Designing a minibinder for a Takeout/JHBP-like protein

The target is a Takeout/JHBP-like protein from Ditrysia: MEAGHMGMKPVDPALINSVVVAMPEKGVSMLLRNINVTGAKWTKLADRILNPFGTKSSVKFLSDLHVTGELTMSMARLTTPFIASITMDMQDVQSNITYVLTGQSTFNNDDYFIIGPERIAVRNSRMPTFFLQPDTEETRIIELVLQTNQSILDHLANEVVVALMRNVVDNFRLFASRVPIKHYYQYVQTNP

The starting binder: MKKVEIKLNGKTVTVDEGPNAPLYLLFASIIVDGDDDDDDDDIEEAMAIFAAQMVKAEEEEKK

The predicted pose of the binder on its target:
Amino acid sequence: MEAGHMGMKPVDPALINSVVVAMPEKGVSMLLRNINVTGAKWTKLADRILNPFGTKSSVKFLSDLHVTGELTMSMARLTTPFIASITMDMQDVQSNITYVLTGQSTFNNDDYFIIGPERIAVRNSRMPTFFLQPDTEETRIIELVLQTNQSILDHLANEVVVALMRNVVDNFRLFASRVPIKHYYQYVQTNP
Amino acid sequence: MKKVEIKLNGKTVTVDEGPNAPLYLLFASIIVDGDDDDDDDDIEEAMAIFAAQMVKAEEEEKK
Repeated sequence: MEAGHMGMKPVDPALINSVVVAMPEKGVSMLLRNINVTGAKWTKLADRILNPFGTKSSVKFLSDLHVTGELTMSMARLTTPFIASITMDMQDVQSNITYVLTGQSTFNNDDYFIIGPERIAVRNSRMPTFFLQPDTEETRIIELVLQTNQSILDHLANEVVVALMRNVVDNFRLFASRVPIKHYYQYVQTNP
Repeated sequence: MKKVEIKLNGKTVTVDEGPNAPLYLLFASIIVDGDDDDDDDDIEEAMAIFAAQMVKAEEEEKK
């Protein structure tokens, strides 16, 4: 349990309380709770654009992720919400994080990085695979609905990744608020 | 997964955290020089700096 680093949230496994997806054009809303995401530790840097302070910069990550959670799904044709456990696997997830970086020279004349509000865009190059539990006639029907309406599952998966990457950016904000820029280049001796 | 030993405040500290790749990659994307080729050494240096500062900050929070 990694809850002690300056109040940072763990990244692998990531624990996300909930995400909400509303797709009124499809008559669907979804709540995913008690979300556990693994695989982020193998994330790769696919691209970056670092621009001058006060202008937009970006970073692009590529990840393979495993997601579990408790799904509540409401559809216009259901009289009561559908509830199940979901397991999703996502391959080649692209996360593009756009942000503005500035510096702050306050408190003891130290300079600190300030990362402004982020915009996160997620793209899946492959449809997520998934299954629902428990295995009942109702879950099999909902699995078929999700398999035949791939945009619904894609939206849910993307919102999970957005929440994960927002936690990453928030963790960086905590680090950057405590560590002056001058320390970013301190020598550290390592022995394998 | 390898363990990394670093010196902090005159003590040797063993860091055996799993990689926190998205966070350290975001950090590295900001501090690493944008010159191309064989950036592995720069990325490893950025990871070592980040890890050392994380350990230092955690130690200060325990006070």

All structures and outcomes here are computed predictions, untested by experiment.

1. Binder Pro22 sits in the first helix, with no assignable contacts because the starting design has no reliable pose. If we change proline 22 to alanine, do we lose affinity? Yes, predicted affinity falls. The candidate also lacks a reliable pose, so contacts cannot say why.

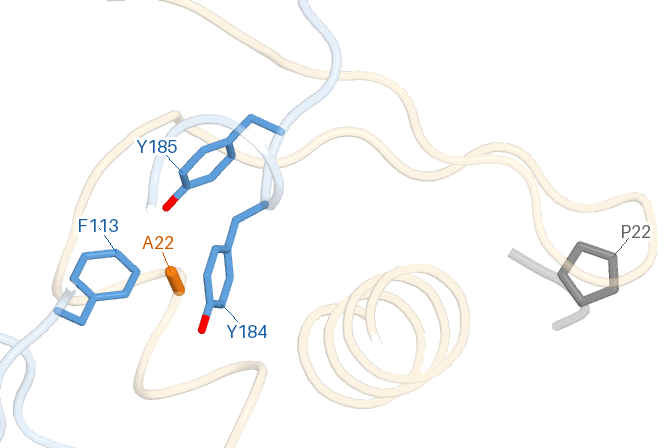
Proline 22 to alanine near target Phe113, Tyr184 and Tyr185, with the old binder overlaid on the new pose (old side chain gray, new orange, target residues blue). Throughout, dashed lines are the polar contacts of just the one model drawn; the description keeps to bonds found in a majority of the models.

2. Binder Ile30, further along that helix, likewise has no known partners. Should isoleucine 30 to arginine go into the affinity-maturation round? No; it is predicted to weaken binding. The pose remains uncertain, and we keep the starting design as the parent.

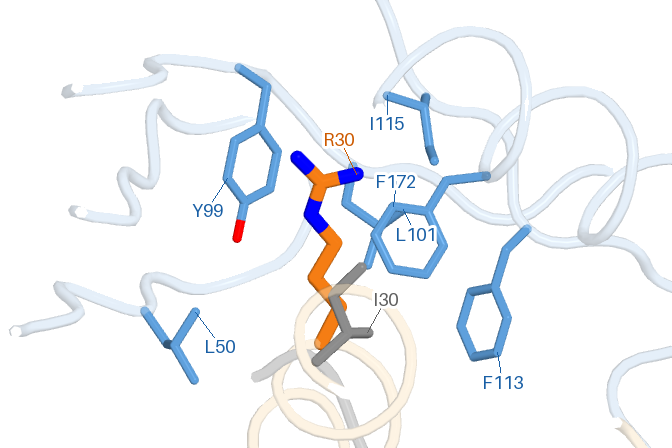
Isoleucine 30 to arginine, with target Leu101, Phe113 and Phe172.

3. Next come leucine 26 to phenylalanine in the first helix, aspartate 33 to glycine in the following loop, and alanine 57 to leucine in the second helix, none with established contacts. What is the effect on binding? Predicted binding improves, and this candidate becomes the parent. In a now credible pose, Phe26 lies against target Tyr99, Ile115 and Val169, Gly33's backbone hydrogen-bonds to target Arg48, and Leu57 meets target Met6, Phe175, Arg178 and Val179. Larger hydrophobic side chains plausibly anchor both helices, though the three mutations share the credit.

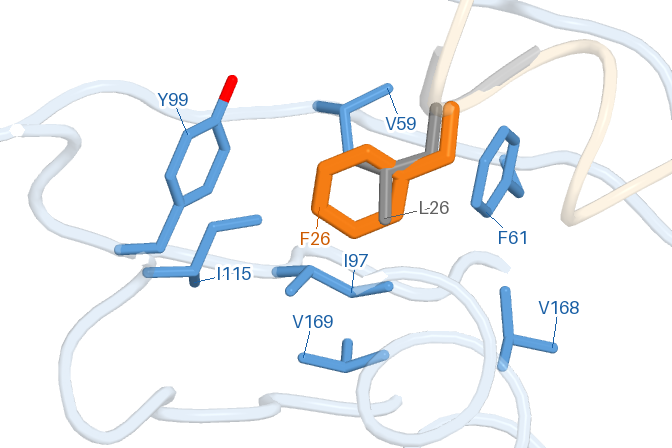
Leucine 26 to phenylalanine, with target Tyr99, Ile115 and Val169.

4. Binder Ser29 rests on target Arg48 and makes a backbone hydrogen bond to it, Ile30 touches target Phe113 and Phe172, and second-helix Gln53 touches target Phe175 and Val179. Do serine 29 to aspartate, isoleucine 30 to methionine and glutamine 53 to glutamate undermine what the parent does well? Yes, predicted binding weakens, and the pose becomes unreliable. New charges beside largely nonpolar surfaces may be costly, but no mutation is isolated.

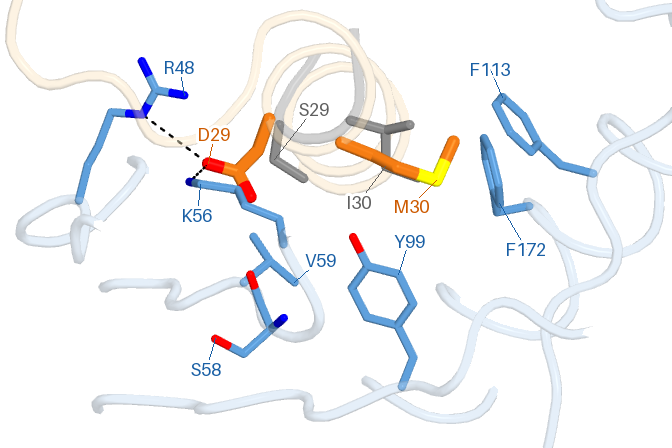
Isoleucine 30 to methionine and serine 29 to aspartate, with target Arg48, Phe113 and Phe172.

5. Binder Leu8, on the first strand, touches target Tyr187; loop residue Pro19 grazes target Val11, Asp12 and Lys41; and second-helix Met54 contacts target Met6, Met8 and Phe175. With budget only for improvements, do leucine 8 to phenylalanine, proline 19 to methionine and methionine 54 to serine qualify? They don't; predicted binding goes down. No dependable pose remains. Losing nonpolar bulk at 54 is one possible cause.

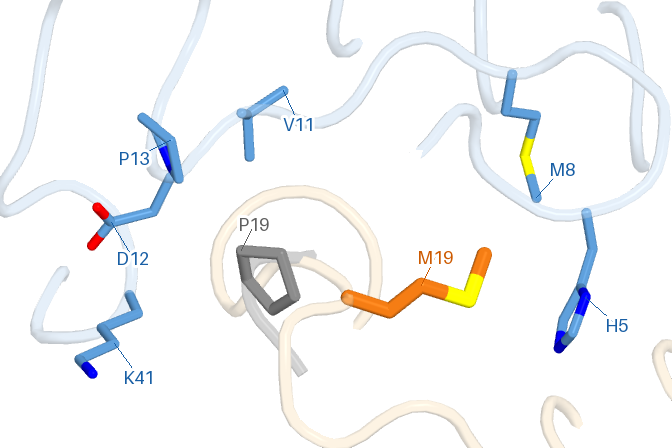
Proline 19 to methionine, with target Val11, Asp12 and Lys41.

6. Binder Asn20, in a loop, only brushes target Val11 and Asn171, while second-helix Phe50 and Met54 both lean on target Phe175. What happens with asparagine 20 to glutamine, phenylalanine 50 to methionine and methionine 54 to leucine? Predicted affinity rises, and all three mutations carry forward. Gln20 hydrogen-bonds to target Asn171 and the backbone of target Lys9, while Met50 and Leu54 keep the Phe175 contact. Glutamine's extra reach may help, though it is not tested alone.

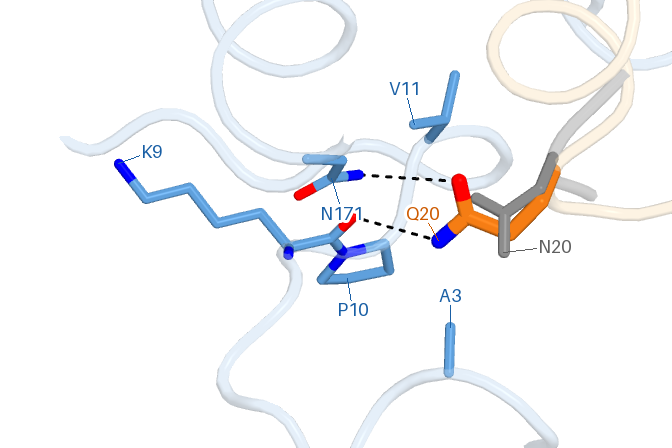
Asparagine 20 to glutamine, with target Lys9, Val11 and Asn171.

7. Binder Phe26 now nestles among target Val59, Phe61, Tyr99, Ile115, Val169 and Phe172, and Met50 and Gln53 adjoin target Phe175. If we make phenylalanine 26 to leucine, methionine 50 to leucine and glutamine 53 to phenylalanine, do we lose affinity? Yes, predicted affinity falls sharply. Leu50 adds target Tyr184 and Phe53 adds target His183 and Tyr187, but Leu26 retains only Phe172. An underfilled pocket is the likeliest explanation among the three changes.

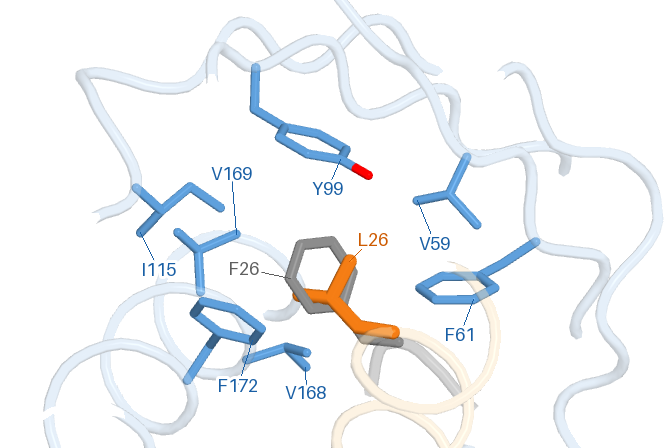
Phenylalanine 26 to leucine, with target Phe61, Tyr99 and Phe172.

8. Binder Leu23, in the first helix, contacts target Met8, Asn171 and Phe172. Should leucine 23 to valine go into the maturation round? It is optional; predicted binding is about the same, and the parent stays. Val23 trades target Met8 for Val168, suggesting that either aliphatic side chain serves.

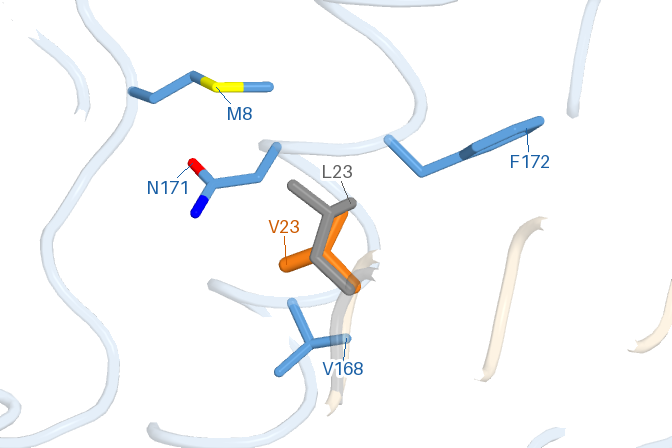
Leucine 23 to valine, with target Met8, Val168, Asn171 and Phe172.

9. Binder Gln53 lies against target Phe175 and Val179. Briefly, what does glutamine 53 to lysine do to binding? The model says it impairs it. Lys53 keeps both partners, so contacts alone give no explanation; a charge may be unwelcome on this nonpolar patch.

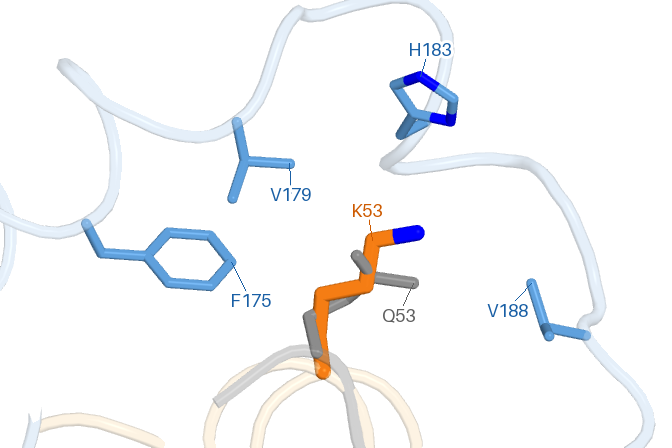
Glutamine 53 to lysine, with target Phe175, Val179 and His183.

10. Binder Tyr24, in the first helix, skims target Glu2, Phe26 fills its pocket, and loop residue Val32 makes a backbone hydrogen bond to target Arg48. Do tyrosine 24 to phenylalanine, phenylalanine 26 to glutamate and valine 32 to threonine undermine the parent? Yes, predicted binding drops steeply, with no trustworthy pose. Burying a carboxylate among hydrophobic residues is the chief suspect, though the other mutations may contribute.

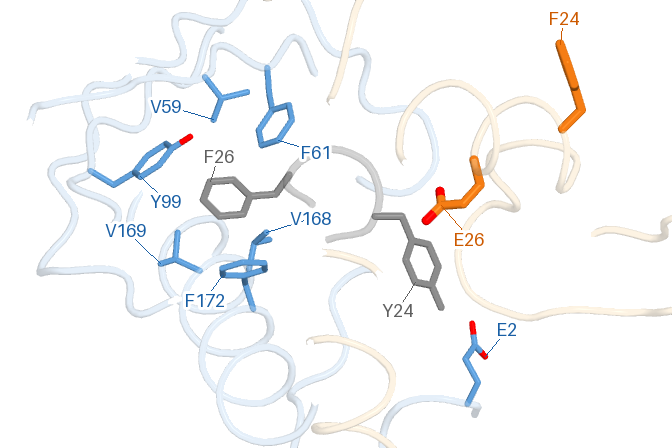
Phenylalanine 26 to glutamate and tyrosine 24 to phenylalanine, overlaid on the parent's pose, with target Glu2, Phe61 and Tyr99.

11. Binder Ser29 fits against target Leu45, Arg48 and Val59. If we can afford only improvements, does serine 29 to tryptophan qualify? It doesn't; predicted binding goes far down, and the model cannot place the binder reliably. This spot probably has no room for a large ring.

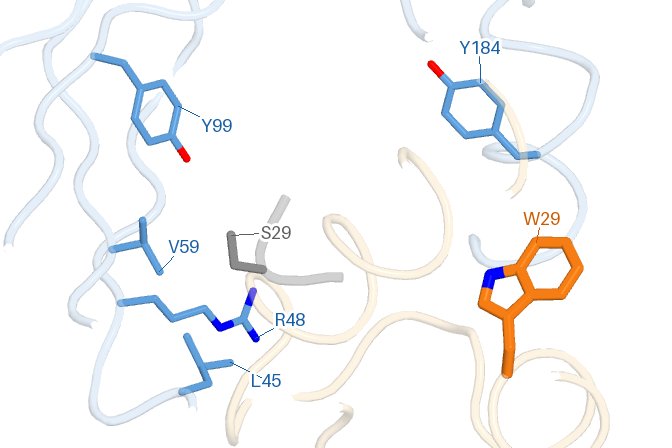
Serine 29 to tryptophan, overlaid on the parent's pose, with target Leu45, Arg48 and Val59.

12. Binder Pro22 now sits against target Val11, Ala40 and Val168. What happens when proline 22 to arginine is introduced? Predicted affinity falls heavily, and the pose is no longer dependable. Arginine seems too long and charged for this niche. Since alanine also fared worse in the starting design, proline's rigid ring may itself matter.

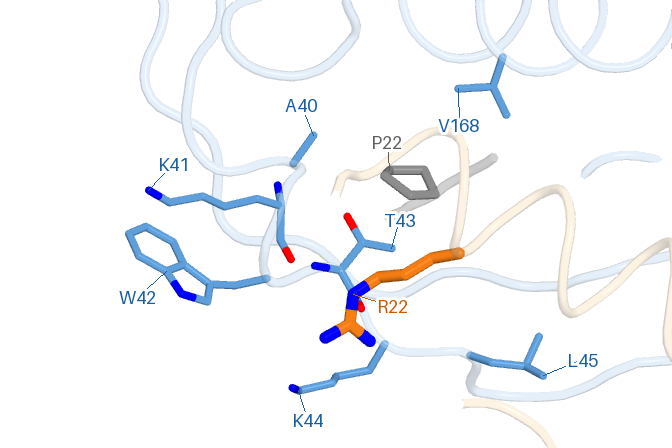
Proline 22 to arginine, overlaid on the parent's pose, with target Ala40, Lys41 and Val168.

13. Binder Asp37, in the loop between the helices, forms a salt bridge with target Arg48. If we change aspartate 37 to isoleucine, do we lose affinity? No, we are predicted to gain it, and this becomes the parent. Ile37 rests on target Leu45 and Arg48, and nonpolar packing may be worth more here than an exposed charge pair. Elsewhere, binder Glu5 and Lys7 gain backbone hydrogen bonds with target Asn191 and Gln189, which may also help.

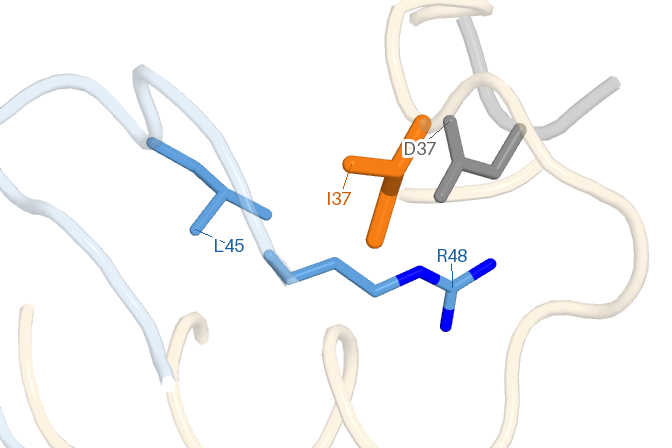
Aspartate 37 to isoleucine, with the old binder overlaid on the new pose beside target Leu45 and Arg48.

14. Binder Ile31 ends the first helix, against target Tyr184 and Tyr185. Should isoleucine 31 to valine go into the maturation round? Yes; it is predicted to boost binding, and we keep it. Val31 holds both partners, while binder Ile49 shifts from target Val188 to Tyr185. The smaller side chain may ease the fit, but the contacts leave this unsettled.

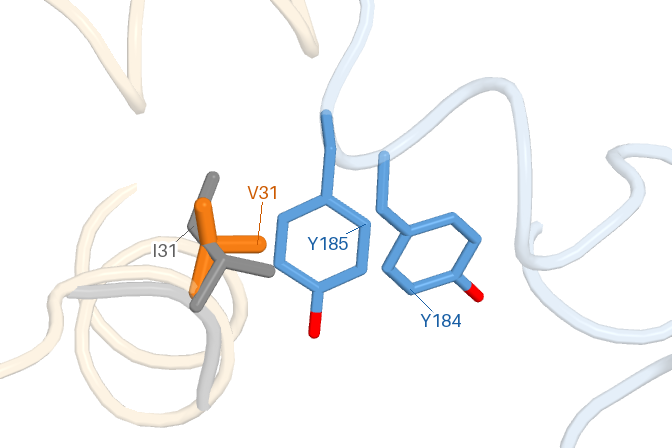
Isoleucine 31 to valine, with target Tyr184 and Tyr185.

15. Binder Pro19 now makes backbone hydrogen bonds with target Val11 and Asp12, first-helix Phe27 contacts target Phe172, Phe175 and Tyr184, and second-helix Glu45 grazes target Tyr187. How do proline 19 to lysine, phenylalanine 27 to tyrosine and glutamate 45 to lysine affect binding? They impair it greatly in the model. Tyr27 adds a hydrogen bond to target Tyr184's backbone and Lys45 settles on Tyr187, but Lys19 loses its backbone bonds, and binder Gln20 loses its bond to target Asn171. A loosened loop could be responsible, though these mutations cannot be separated.

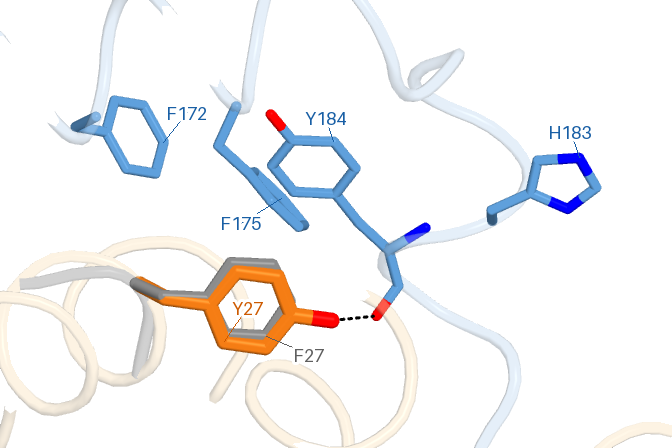
Phenylalanine 27 to tyrosine, with target Phe172, Phe175 and Tyr184.

16. Binder Ile49, in the second helix, lies on target Tyr184, Tyr185 and Gln186. Does isoleucine 49 to asparagine undermine the parent? Yes, predicted binding weakens. Asn49 hydrogen-bonds to the backbone of target His183, Tyr184 and Gln186, but gives up packing against the tyrosines, and binder Lys7 loses its bond to target Gln189. The new polar bonds apparently do not repay these losses.

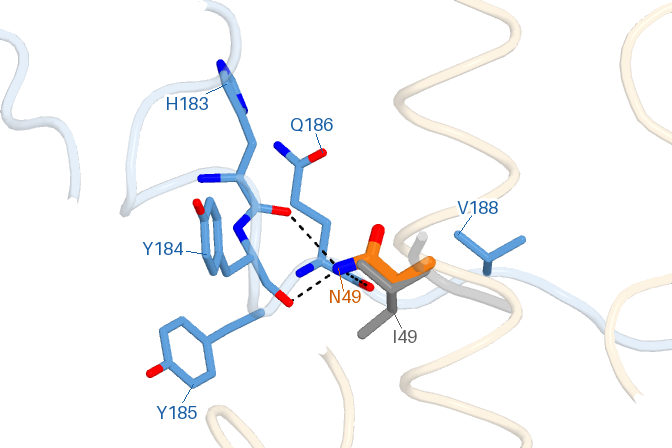
Isoleucine 49 to asparagine, with target His183, Tyr184, Tyr185 and Gln186.

The best design is candidate 14, which carries the mutations of candidates 3, 6 and 13 as well as its own, and is predicted to bind far better than the start: MKKVEIKLNGKTVTVDEGPQAPLYLFFASIVVGGDDIDDDDDIEEAMAIMAAQLVKLEEEEKK

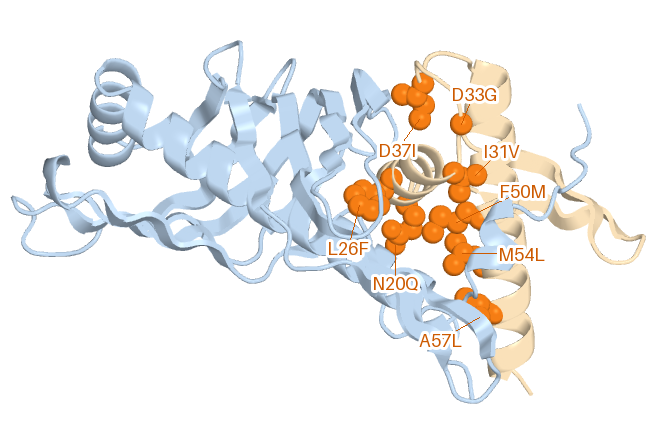
The final complex, with the target pale blue, the binder pale orange and side chains that differ from the start as orange spheres.

What does this target want? The predictions favor a hydrophobic first helix, with Phe26 in the pocket at target Phe61, Tyr99 and Ile115, and Leu23, Phe27 and Ile30 around target Phe172. They favor proline at binder position 22, a small residue at 29, valine at 31 and isoleucine at 37. On the second helix, nonpolar residues at 49, 50, 54 and 57 and neutral Gln53 cover the target around Phe175, Val179 and Tyr184. At the edges, the favored design keeps Pro19, Gln20's hydrogen bonds, and backbone bonds to target Arg48, Gln189 and Asn191.

The predictions argue against charges at binder positions 22 and 53 and, less certainly, 26 and 30. They also disfavor bulk at 29 and trading hydrophobic packing for hydrogen bonds at 49.